The target is the RNA polymerase alpha subunit from Sphingobacterium, or possibly one domain of it: MTSSDLSLTALNIDADFIKQAKGMGLETLGDIMDIKLPDLRKKKGFNYIWYSALLEILERLGLLEEFERRQL

The starting design was a minibinder of 93 residues: EDDEPNTPGQEASAERIRRIIRRLLKLLDKIQARYPKVPSDIKKLKNLLKAALKIPADKDLYRRFRINVRMLRIVLVNAGLDDEFEKVRRIAQ

The two are predicted to dock like this:
Amino acid sequence: MTSSDLSLTALNIDADFIKQAKGMGLETLGDIMDIKLPDLRKKKGFNYIWYSALLEILERLGLLEEFERRQL
Amino acid sequence: EDDEPNTPGQEASAERIRRIIRRLLKLLDKIQARYPKVPSDIKKLKNLLKAALKIPADKDLYRRFRINVRMLRIVLVNAGLDDEFEKVRRIAQ
């Protein structure tokens, strides 16, 4: 029960966000936390509105600081 | 005609945030002029910051500002613009 294996559908977040994430091959919280922006921005369907929503979600989950650390 | 009254504290906080956003937009203009090969991501982030200037004085403005600053920092670091990354951090304090 680590959060890294948790499916995005279990996170009580916007369904449209999840649909876009799945279209980019991101199924779990671990997928999110592991991907770097240079690789993510290459994905079909990526945009900074969606990325902004991602960062808001991570902040609510208490994971934004760790996510940022991984981007450095 | 519906009113959306804001408290004096909300208006003061919003004006401070908007001033910071305008400073960030000027910084981004300088980055684009100095580094024309910096990815188009800077243009898109400028547009998001400009859109934030239109948000009424409430907690949505503050939240959108915070997130946009964090996103801008990530973009600048990935572009190798460490000095500009630090300027954003300092301006947004």

The site was a mostly helical surface of the target. Binder helix 2 gathered D41, K44, L45 and L48 around target Y48, with D41 also forming a hydrogen bond to that tyrosine and a salt bridge to target R41. Binder helix 3 covered the rest. Its I67, M71 and I74 lay across a largely nonpolar patch that included target L37, Y51, L55 and F67, while its R63, R66 and R70 paired with target E56, E59 and E68, respectively. Further along, binder V75, V77 and N78 met target Y48, L72 and P38, in that order.

All structures here were modeled, and every effect on binding is a computed estimate that has not been tested by experiment. Each mutant was built on, and compared with, the best design up to that point, called the template. Replacements always refer to the binder.

## Mutant 1: L48N and R70H

The combination of L48N and R70H was predicted to diminish binding greatly. In the template, binder L48 rested against target Y48, while R70 lay along target L64 and formed a salt bridge with E68. Asparagine is a polar substitute for leucine, and histidine is shorter than arginine and usually uncharged, so either could have weakened its contacts. The mutant could not be placed reliably on the target, however, and its contacts remained unknown. Neither replacement was kept.

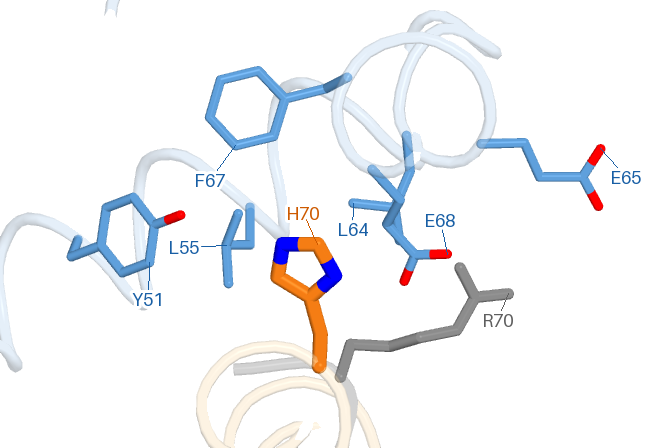
Binder R70H near target L64, E65 and E68, with the old side chain in gray, the new one in orange and target residues in blue. Only one of the repeated predictions is pictured each time, with dashes for its possible hydrogen bonds; the text goes by what most predictions agree on, which may be fewer bonds.

## Mutant 2: R70E and I74E

With R70E and I74E, predicted affinity fell steeply, and the pair was dropped. Binder I74 had nestled among target L37, L55, F67, E68 and Q71, one helical turn from R70 and its salt bridge. Again, no dependable binding arrangement emerged. Putting a carboxylate into largely nonpolar surroundings was a plausible cost, as was adding negative charge near target E68, but the two replacements could not be judged separately here.

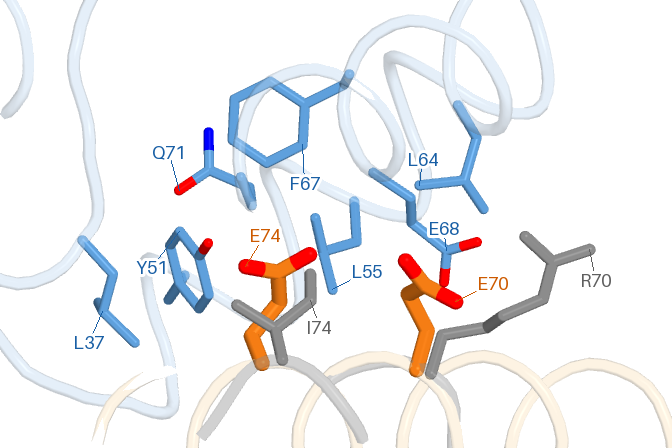
Binder I74E and R70E, laid onto the template's pose, with target L37, L55, F67 and E68.

## Mutant 3: R63S and M71F

The mutant carrying R63S and M71F was predicted to bind much more weakly and was set aside. Binder R63 had formed a salt bridge with target E56, which the short serine only grazed. F71 retained methionine's contacts with target Y48, Y51 and L55 but not S52. Elsewhere, binder L45 and L48 left target Y48 and binder I67 left target S52, although R73 reached target L72. The missing charge, a poor fit of the rigid ring, or both may have been responsible.

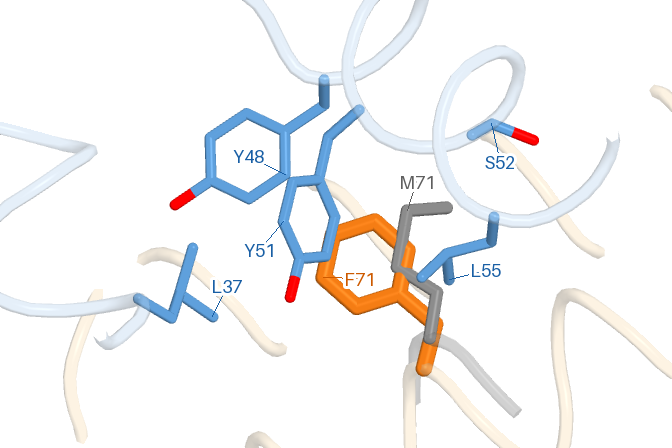
Binder M71F among target Y48, Y51, S52 and L55.

## Mutant 4: M71W and N78Y

Introducing M71W and N78Y sharply reduced predicted binding, so the template stayed. W71 touched the same target residues as methionine. Y78 kept asparagine's contact with target P38, added L37 and Q71, and formed hydrogen bonds to Q71. Yet binder L45 and L48 lost target Y48, and R63 no longer lay against target E56. The larger side chains may have made their local contacts at the expense of the fit elsewhere.

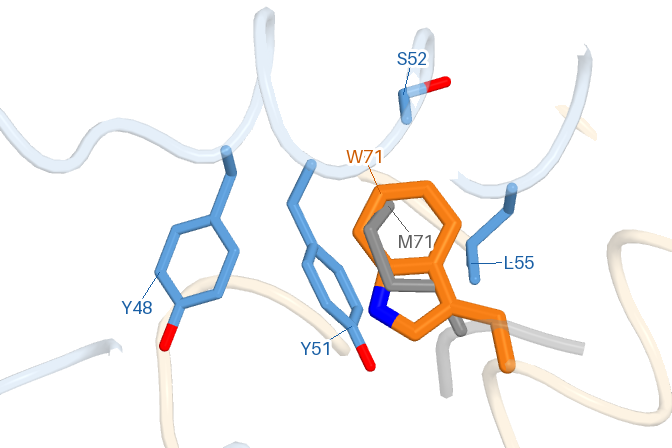
Binder M71W beside target Y48, Y51, S52 and L55.

## Mutant 5: Q10D

Q10D left predicted binding essentially unchanged and was not carried forward. This position lay in binder helix 1, where neither glutamine nor aspartate made lasting contact with the target. Binder L45 lost its contact with target Y48, apparently at little cost.

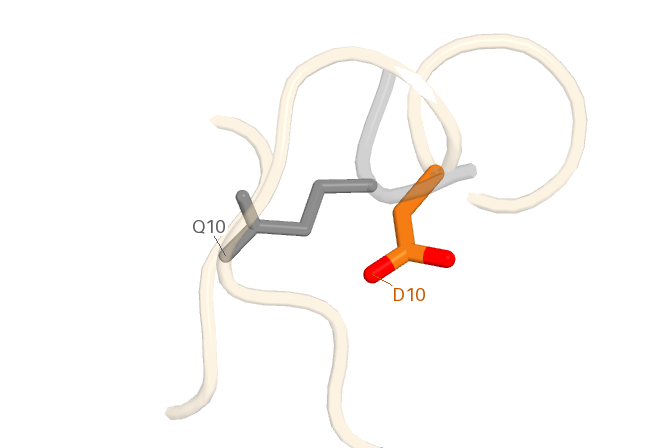
Binder Q10D, with no target residue close enough to be drawn.

## Mutant 6: L45W

After L45W, predicted affinity decreased greatly, and leucine was retained. In binder helix 2, L45 had touched target Y48, whereas tryptophan made no consistent target contact. Because the same contact had vanished harmlessly in mutant 5, its loss seemed an insufficient explanation. The bulky indole may instead have disturbed the binder's own helix packing.

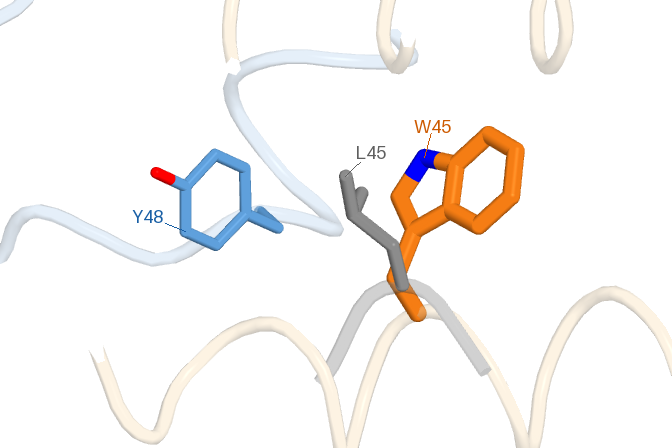
Binder L45W with target Y48.

## Mutant 7: L48V and M71Q

Together, L48V and M71Q were predicted to diminish binding severely, and both were discarded. The shorter V48 no longer reached target Y48. Q71 stayed against target Y48, Y51 and L55 and formed hydrogen bonds to S52 and the Y48 backbone, while binder R63 lost its packing against target E56. A buried amide gives up its bonds to water, so the new hydrogen bonds may have brought no net benefit. The lost leucine contact could also have contributed.

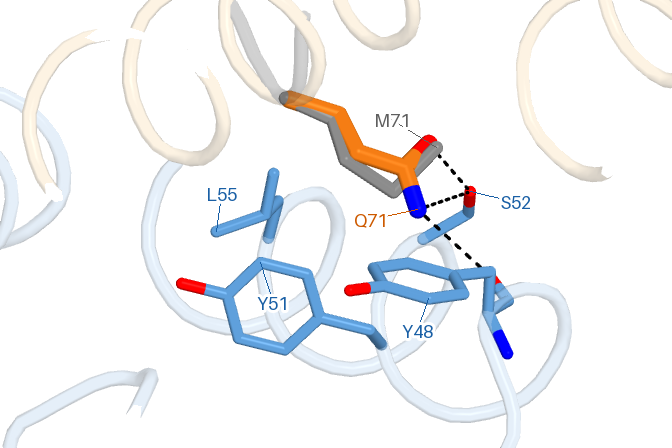
Binder M71Q among target Y48, Y51, S52 and L55.

## Mutant 8: D41V and R63A

Pairing D41V with R63A produced a large fall in predicted affinity, and neither was adopted. V41 still touched target Y48 but could supply neither aspartate's hydrogen bond to it nor the salt bridge to target R41. A63 gave up arginine's pairing with target E56, and binder L45 and V75 lost target Y48. Removing charge pairs from both contacting helices was a likely cause, although their individual shares were unresolved.

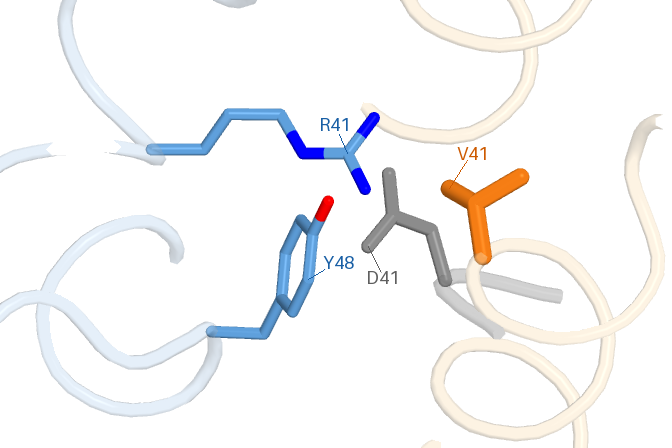
Binder D41V with target R41 and Y48.

## Mutant 9: R70N

With R70N alone, the binder was predicted to bind far more weakly, so arginine stayed. R70 had stretched along target L64 and paired with E68, but asparagine only brushed them. Packing was also lost between binder I74 and target L55, and between binder R63 and target E56. This suggested a wider loosening of helix 3 in this template, beyond the loss of the salt bridge.

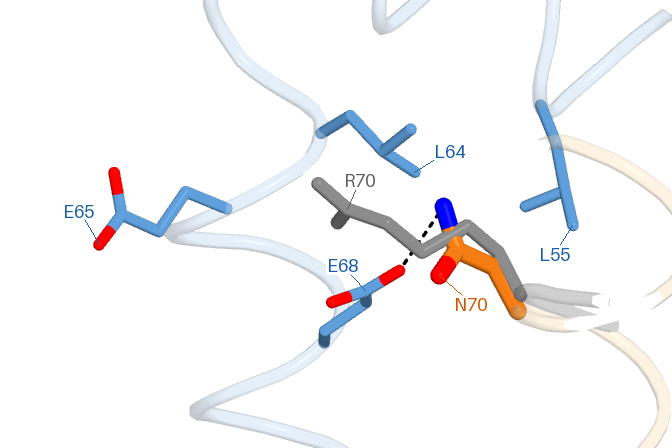
Binder R70N near target L55, L64, E65 and E68.

## Mutant 10: E1N and K44S

The combination of E1N and K44S improved predicted binding. Position 1, in the binder's terminal loop, had no persistent target contact before or after. Serine at 44 touched target Y48, as lysine had, while binder L45 lost that contact. A small side chain may have sat more comfortably beside the tyrosine than a long, charged one, but the contacts showed no clear cause and neither replacement was tested alone. This mutant became the template.

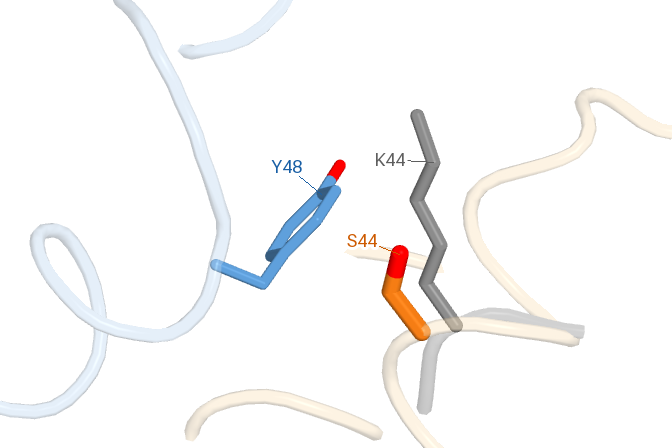
Binder K44S beside target Y48.

## Mutant 11: L48F

Predicted affinity decreased with L48F, which was not kept. Leucine had touched only target Y48, whereas phenylalanine also reached I49 and S52. The added contacts did not explain the result, though the rigid ring may have fitted this space less well than leucine.

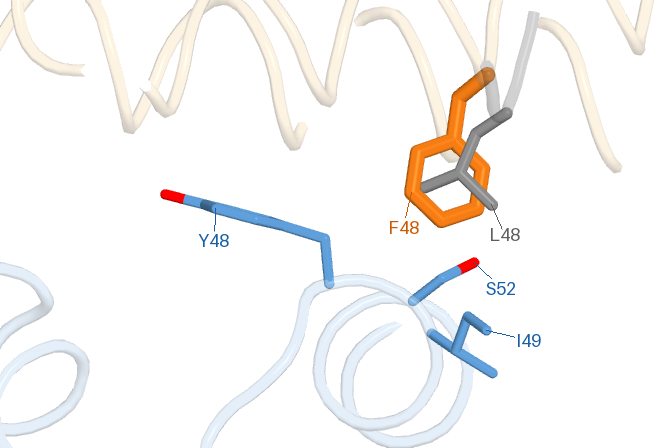
Binder L48F with target Y48, I49 and S52.

## Mutant 12: R70E and V77A

R70E with V77A made little difference to predicted binding, and the template was retained. E70 touched target E68, putting like charges together where there had been a salt bridge. A77 only skimmed target L72, against which valine had rested, and binder I74 lost target E68. These contacts did not account for the tolerance. In this template, R70 already lacked its earlier packing against target L64 and E68, so it may have had less to lose than in mutant 9. The result also pointed to I74E as the greater problem in mutant 2, although the backgrounds differed.

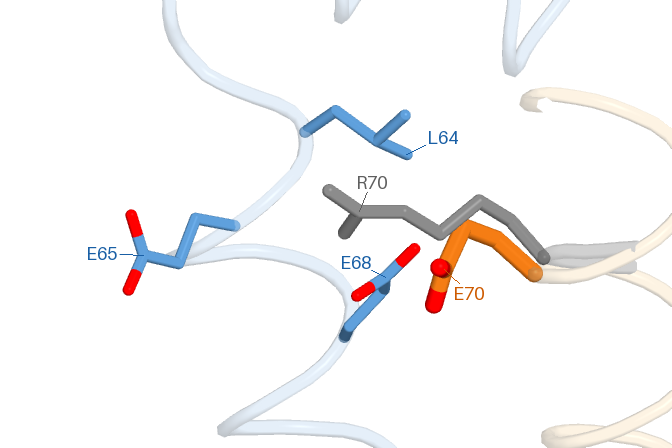
Binder R70E near target L64, E65 and E68.

## Mutant 13: R73Y

Following R73Y, predicted affinity stayed about level, and the replacement was not adopted. In the template, R73 of helix 3 formed a salt bridge with target E68. Tyrosine made no sustained target contact, and binder I74 lost target F67. Since binder R70 also paired with E68, the bridge from R73 may have been dispensable.

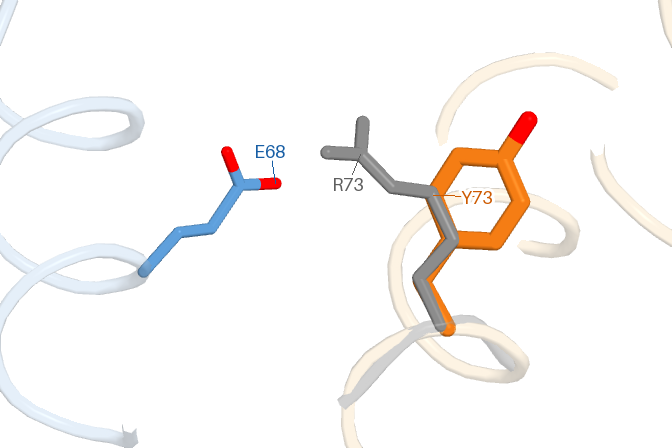
Binder R73Y with target E68.

## Mutant 14: S44G

S44G had no appreciable effect on predicted binding, so serine remained. Glycine scarcely reached target Y48, which serine had contacted, while binder L48 gained target I49 and R73 settled against target E68 and L72. Those gains may have offset the loss, or the serine side chain may simply have contributed little.

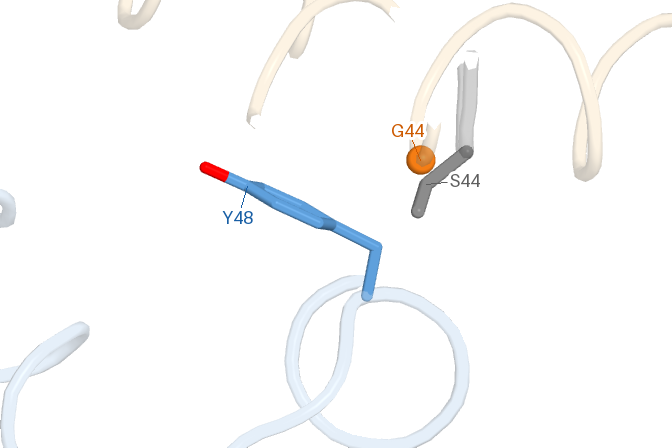
Binder S44G beside target Y48.

## Mutant 15: D58F

D58F was predicted to boost binding. Neither aspartate nor phenylalanine at this position in helix 3 made stable contact with the target. Further along the helix, however, binder R73 came to rest on target L72, and N78 gained a hydrogen bond to the backbone of target Q71. The effect was therefore probably indirect, perhaps through a shift in how the helix sat. D58F joined E1N and K44S in the template.

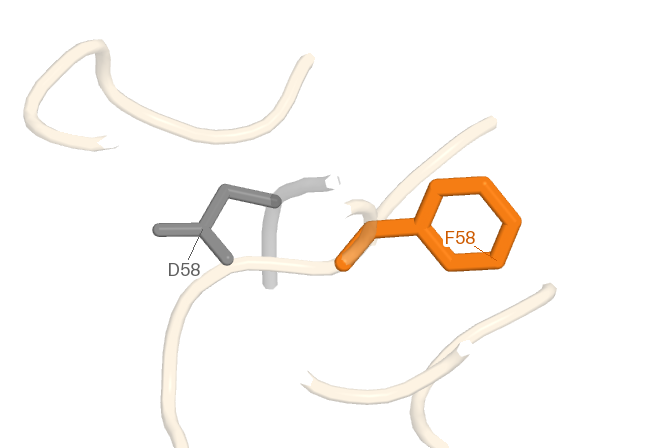
Binder D58F, with no target residue near enough to be shown.

## Mutant 16: P39A and S44A

With P39A and S44A, predicted affinity rose, and both were kept. Position 39 had no regular target contact as either residue. A44 touched target Y48 as serine had, and binder L45 regained that tyrosine, although M71 lost target Y48 and L55. Alanine generally favors helices more than proline or serine does, and its methyl group suits an aromatic neighbor. A steadier helix 2 or a better local fit was plausible, but the benefit could not be assigned to either replacement alone.

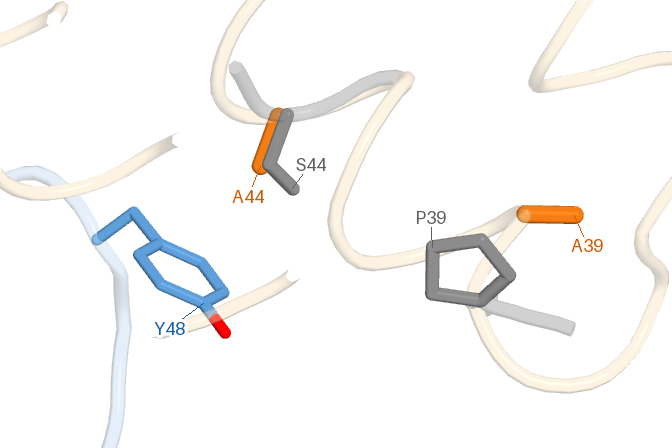
Binder S44A and P39A with target Y48.

## The resulting design

Mutant 16 was the best design overall and was predicted to bind far more tightly than the starting design, with a confidently modeled interface. Relative to the start, it carried E1N, P39A, K44A and D58F: NDDEPNTPGQEASAERIRRIIRRLLKLLDKIQARYPKVASDIKALKNLLKAALKIPAFKDLYRRFRINVRMLRIVLVNAGLDDEFEKVRRIAQ

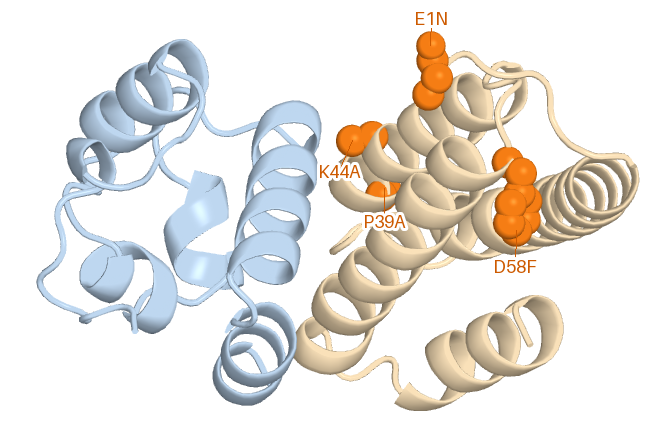
The whole final complex, with the target in pale blue, the binder in pale orange and the side chains that differ from the start as orange spheres.

## What the predictions favored

Around target Y48, the predictions favored a compact set of binder side chains: aspartate at 41 to link that tyrosine with target R41, a small residue such as alanine at 44, leucines at 45 and 48, and valine at 75. In the final model, binder S40 also formed a hydrogen bond to target R41. Tryptophan at 45 and phenylalanine at 48 each reduced predicted binding.

Along helix 3, the favored design kept medium-sized nonpolar residues at 67, 71 and 74 over the patch containing target L37, Y51 and L55, with binder V77 and N78 meeting target L72, P38 and Q71. Arginines matched the acidic edge: binder R63 and R64 paired with target E56, R66 with E59, and R70 and R73 with E68. The bridges to E68 were not always needed, although R70N was costly in the starting design. Away from the interface, phenylalanine was preferred to aspartate at 58.

On the less direct evidence of double mutants, the predictions argued against aromatic or polar residues at 71, a charge at 74, and removal of the charges at 41 and 63. Overall, they favored a snug nonpolar center with complementary charges around it, and gave no advantage to the mutants that put bulkier side chains into the interface.